# Designing a minibinder for a phage tail component protein

The target is a phage tail component protein.

Target sequence: MTKILEGQVLVNGIDIWKEYGVFLTEEKKGGRENLNAILTPSKAKEHVGVDIREHNGKKYSQVLSPANVERDITLHFALYAATREVWLQKYMAFIRFLKAGDKGWLTVKFRELNLSVKVFFLDCSSYRSLTYLWKEGVQASSFKVKFREPNPIL

Starting binder: GKKKLREVLKGITEVSTIAMYLFGNNEESEKLYKQIADAIYRINRGNYKEMKILLKLLEKLIKYVKEMGDKKIAKKLKKLSKMLEKEDKEFN

The predicted pose of the binder on its target:
């Protein structure tokens, strides 16, 4: 397996390319769906303002404490394997790994961004096989995984 | 030799498949990846003249990958293309 993708995505310290043949992909040319999902900030919780009848607008505290609403992160993956048998074994193992986590938790690290998110698995969908295009018996597929980050830093 | 050629072709298959997924699907790029797969299949079946066709297809893929801004994949494809060119001279 090529070393180009090594260390690019770690889940609980595991290199998912080395262990599962899994890497981040785009659904559409130049779509940047993964980058957008990772870098779109969570929504801020509303601050409480007081409507004073004699004053314009609302009055807020001189000190505003920021808080974030939880967010969902959908990542697009592909899985490459040299055979259909290995592909199925790795796909099943990867999904089980994501569901199990470390007591259900996942720390996903993106090397190029030097960024980590703490999430848990919600859903996997949109499976698409590429095997029809490769006559040498290679199996490749793409799929989406939805995670929830209940305490977003961003 | 044949063993080295098979290793080079496996590398091309892997990196080409990764490139297809990294840059999404469109009609032009899908056609290119299918042409690459077909050439590899014919070479593995003994049609060594297809290596020259595959080299031209890799030039197109390298240009496309560079346009999409991925220097690491482009460099890997260039290395594999040079290894294939060496094997082409040996077999043809």

All structures and binding outcomes here are computer predictions, not laboratory measurements.

## The first two helices and the target's loops

Step 1. What does F23Y do at the end of binder helix 1, with the starting binder as the template (the best design so far)?

Prediction: Stability is about the same, so the template stays. Binder F23 only grazes the target loop around E26, and tyrosine finds no lasting partner for its added hydroxyl.

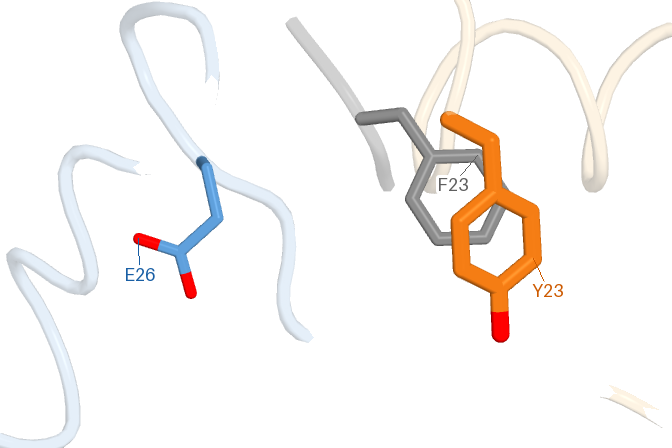
F23Y near target E26, with the old side chain gray, the new one orange and target residues blue. The close-ups each come from a single predicted structure, whose polar contacts are dashed; the text counts only contacts that most of the models share.

Step 2. How does S16E+Y41E+Y64F fare?

Prediction: It strongly destabilizes the complex and is dropped. In the template, these positions rest against target W134, K135 and K29, respectively. The variant cannot be placed reliably, so the cause is uncertain, though two new charges may suit those packing sites poorly.

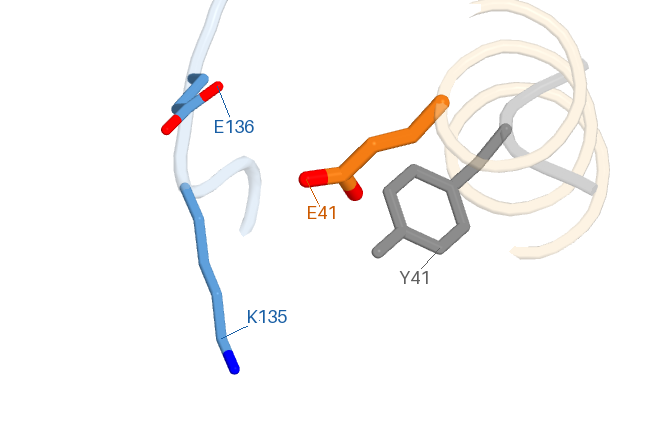
Y41E beside target K135 and E136.

Step 3. What happens with A37T in helix 2?

Prediction: Stability hardly moves, and alanine stays. It lies against target W134, whereas the larger threonine only brushes target Y132 and L133. Elsewhere, binder Y33 gains contact with target Y132, while binder R45 loses its salt bridge to target E136.

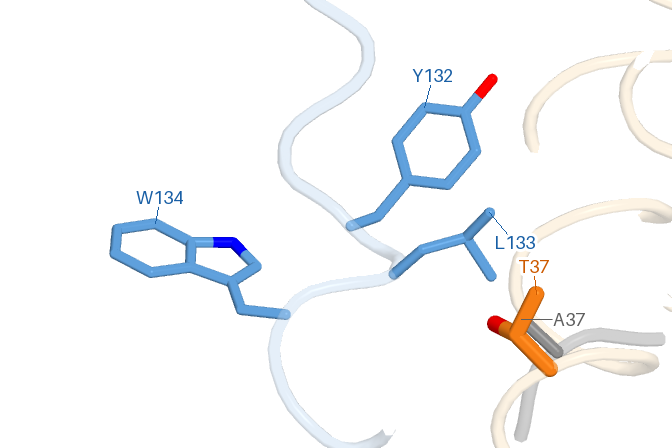
A37T with target Y132, L133 and W134.

## Helix 1 and the target's aromatic surface

Step 4. What is the effect of E14L+N26H+Y64F?

Prediction: The complex is destabilized, and the template stands. Leucine 14 keeps contact with target M1 and Y80 but cannot reproduce glutamate's hydrogen bond to the target T2 backbone. Target K29 gains binder H26 as a neighbor and loses position 64. No single mutation can be blamed.

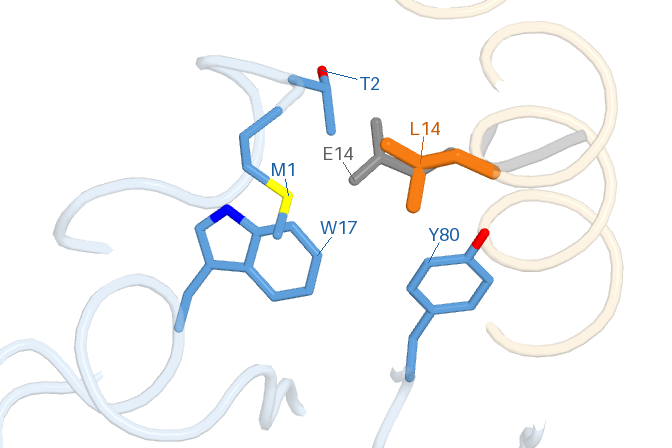
E14L among target M1, T2, W17 and Y80.

Step 5. How does E14K+Y33L+I73V compare?

Prediction: The complex is about as stable as before, and nothing carries forward. Lysine 14 also gives up the hydrogen bond, lying against target W17 and Y80. Binder L33 now meets target L133 and W134, and binder V73 meets target M1 and I4, nonpolar contacts that may compensate.

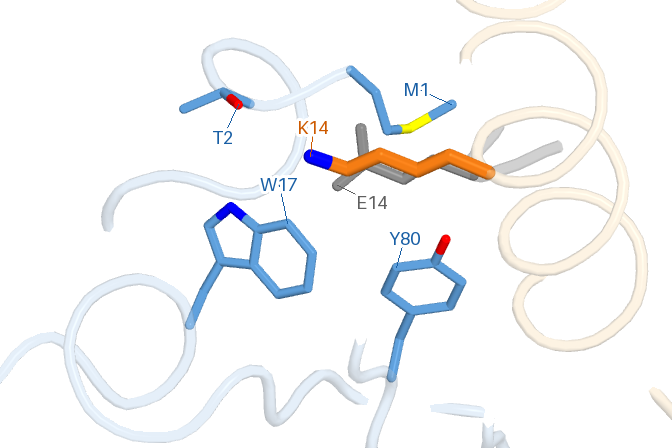
E14K among target M1, T2, W17 and Y80.

Step 6. What about E14K+G24Y+R45M?

Prediction: This set greatly destabilizes the complex and is discarded. No dependable binding arrangement emerges. Since E14K is tolerated in step 5, suspicion falls on its companions: tyrosine replaces a flexible loop glycine near target E26 through K29, and methionine cannot form arginine's salt bridge to target E136.

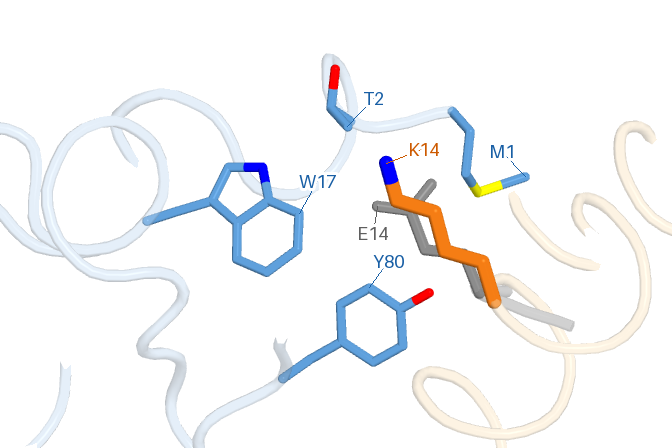
This variant's E14K with target M1, T2, W17 and Y80.

Step 7. What does T17Q do in the middle of helix 1?

Prediction: On its own, it sharply destabilizes the complex, so threonine stays. Binder T17 nestles against target Y80 and W134, hydrogen bonding to the latter. The variant's placement is uncertain, but glutamine may be too long for this space.

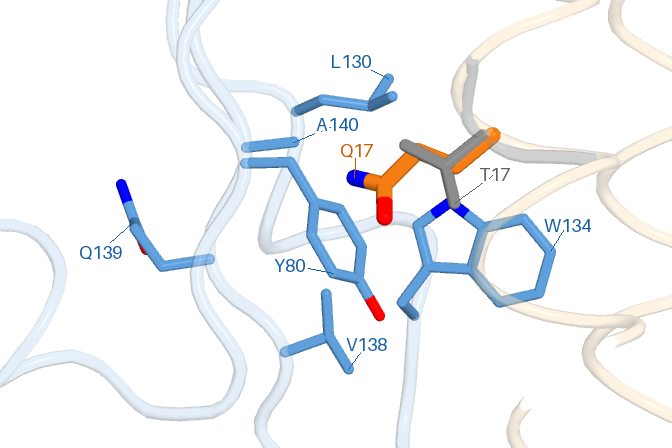
T17Q overlaid on the template's pose, near target Y80, W134 and A140.

Step 8. One helical turn along, how does Y21V fare?

Prediction: It stabilizes the complex, and this variant becomes the template. Valine retains packing against target F23 and L130 and the backbone hydrogen bond to target T25, while losing tyrosine's reach to target A78 and A140 through S142. The contacts alone do not explain the gain; perhaps a compact nonpolar group fits with less strain.

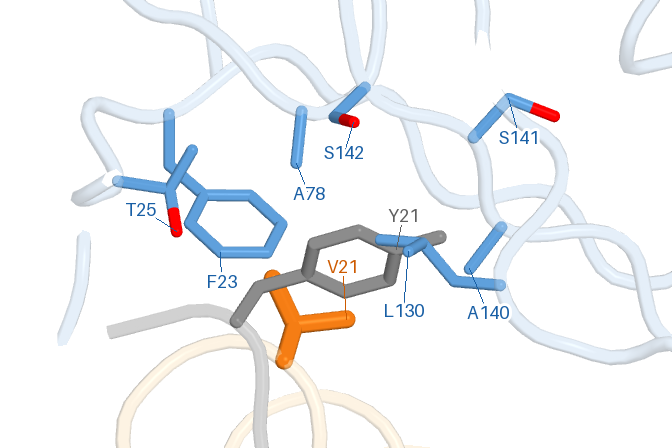
Y21V with target F23, T25, A78, L130 and A140 through S142.

Step 9. With V21 in place, what comes of L22W+I73F?

Prediction: The pair severely destabilizes the complex and is set aside. Binder L22 touches target F23 and T25; tryptophan touches target L5 and F23 and hydrogen bonds to the target L24 backbone. Position 73, in helix 4, meets target I4 either way. The extra bulk may fit poorly, though the contacts show no clear cause.

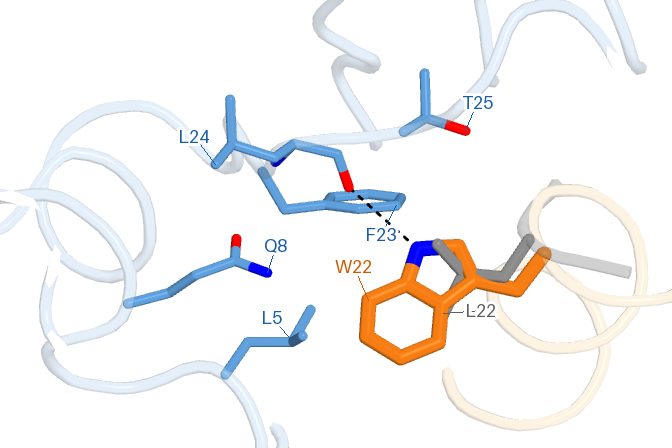
L22W near target L5, F23, L24 and T25.

## Helices 2 and 3

Step 10. What follows from Y41F+R45K in helix 2?

Prediction: Stability is essentially unchanged, as is the template. Phenylalanine still leans on target K135, but both positions lose target E136. Arginine's salt bridge therefore seems dispensable here.

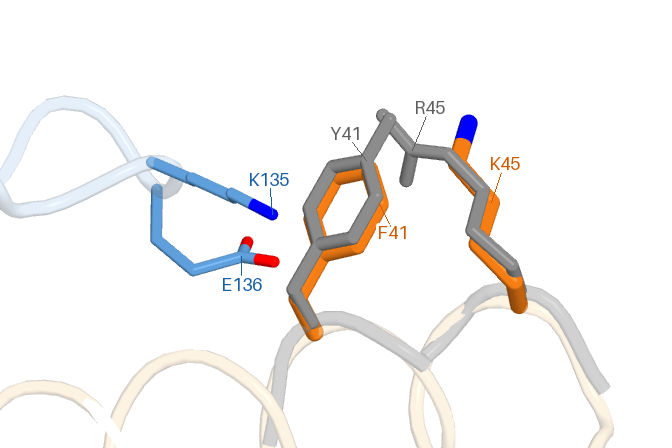
Y41F+R45K beside target K135 and E136.

Step 11. How does the complex respond to M51I in helix 3?

Prediction: It is neither noticeably stabilized nor destabilized, and methionine stays. Neither side chain makes sustained contact with the target, which probably explains the indifference.

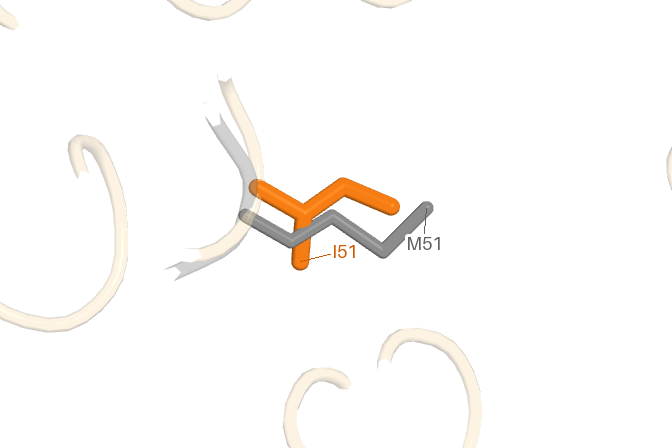
M51I, with no target residue near enough to draw.

## Around target W134, K29 and T2

Step 12. What does T17V+A37T do?

Prediction: Together they stabilize the complex, and both enter the template. Binder T17 touches only target Y80 in the preceding template; valine, similarly shaped but nonpolar, also meets target W134. Binder T37 keeps alanine's contact with that tryptophan and adds hydrogen bonds to target E136 and the K135 backbone. A37T alone is neutral in step 3, hinting that valine matters, but that template differs.

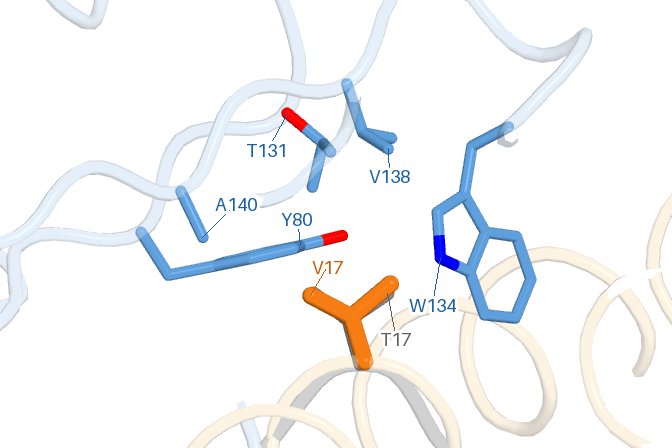
T17V among target Y80, T131, W134, V138 and A140.

Step 13. From there, how does V17L+N26D fare?

Prediction: The complex is heavily destabilized, so neither mutation is kept. Leucine stays on target Y80 but trades target W134 for A140, and binder S16 also loses the tryptophan. Loop position 26 only skims target K29 before and after. As with glutamine, excess length at 17 is a plausible cause, though aspartate's charge could contribute.

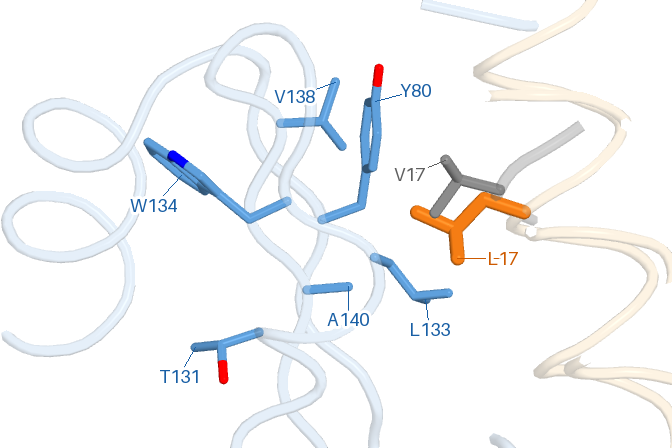
V17L near target Y80, W134 and A140.

Step 14. What happens with M68Q in helix 3?

Prediction: Stability remains about level, and the template holds. Methionine rests against target K29, which glutamine scarcely reaches. Meanwhile, target E136 switches its hydrogen bond from binder T37 to binder N44.

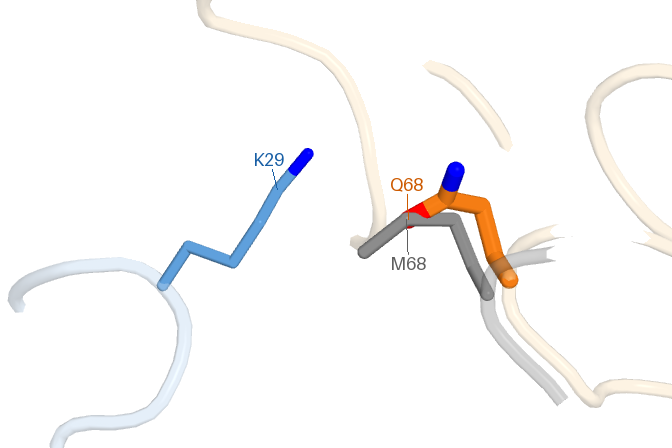
M68Q beside target K29.

Step 15. What is the result of M20E+M68Q+K76E?

Prediction: The trio stabilizes the complex and joins the template. Position 20 exchanges packing against target T131 and W134 for a hydrogen bond to W134. Binder Q68 now both touches and hydrogen bonds to target K29, while binder E76 keeps contact with target I4 and adds a hydrogen bond to target T2. M68Q alone is neutral, so the gain probably requires at least one glutamate.

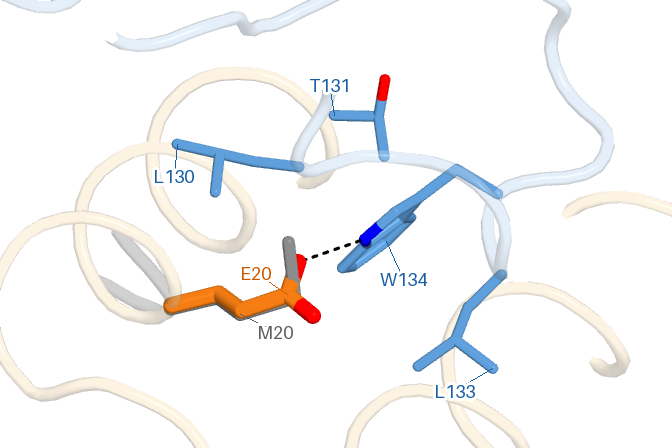
M20E with target L130, T131, L133 and W134.

Step 16. How does E14D+D38M+E76D compare?

Prediction: It destabilizes the complex by a wide margin and is not retained. The shorter D14 loses target T2 and W17, though it hydrogen bonds to target Y80. Binder M38 replaces a salt bridge to target K135 with simple packing, and binder D76 keeps its bond to target T2 but loses target I4. Any of these losses could matter.

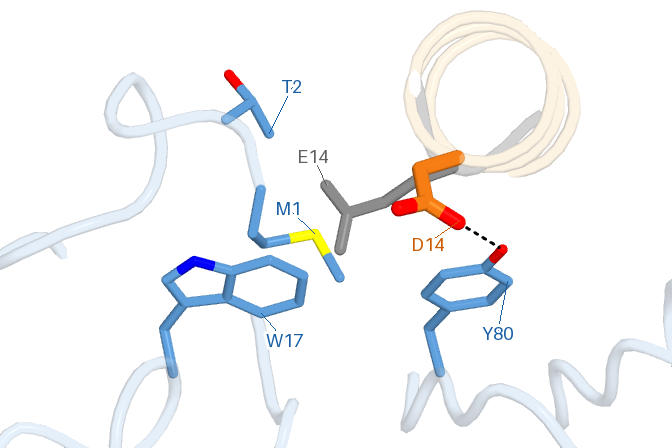
E14D among target M1, T2, W17 and Y80.

## The whole interface

The best design carries T17V+M20E+Y21V+A37T+M68Q+K76E and is predicted to form a much more stable complex than the starting binder.

Final sequence: GKKKLREVLKGITEVSVIAEVLFGNNEESEKLYKQITDAIYRINRGNYKEMKILLKLLEKLIKYVKEQGDKKIAKELKKLSKMLEKEDKEFN

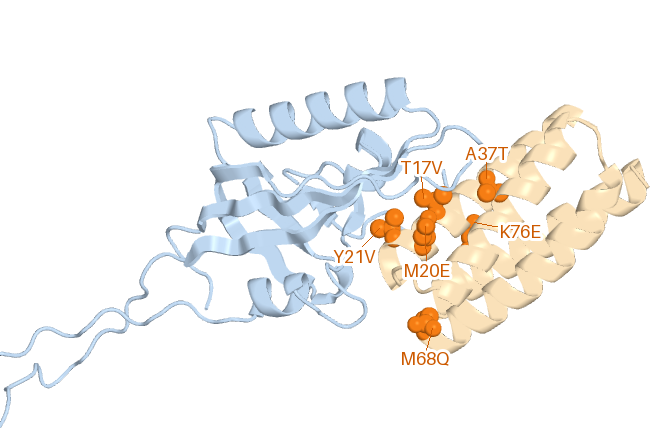
The final complex, with the target pale blue, the binder pale orange and mutated side chains as orange spheres.

The predictions favor compact nonpolar side chains along binder helix 1: V17 against target Y80 and W134, and V21, flanked by I18 and L22, against target F23. Helix 2 helps enclose target W134, with binder T37 and D38 making polar contacts to the same loop. Around this core, hydrogen-bonding E20, Q68 and E76 are favored as a group, while binder E14 reaches the target T2 backbone.

The predictions argue against longer side chains at binder position 17, most directly glutamine. With less certainty about individual causes, they also disfavor large aromatics at 22 and 73 together, glutamates at 16 and 41, tyrosine at 24, and shortening E14 and E76 while removing the D38 salt bridge.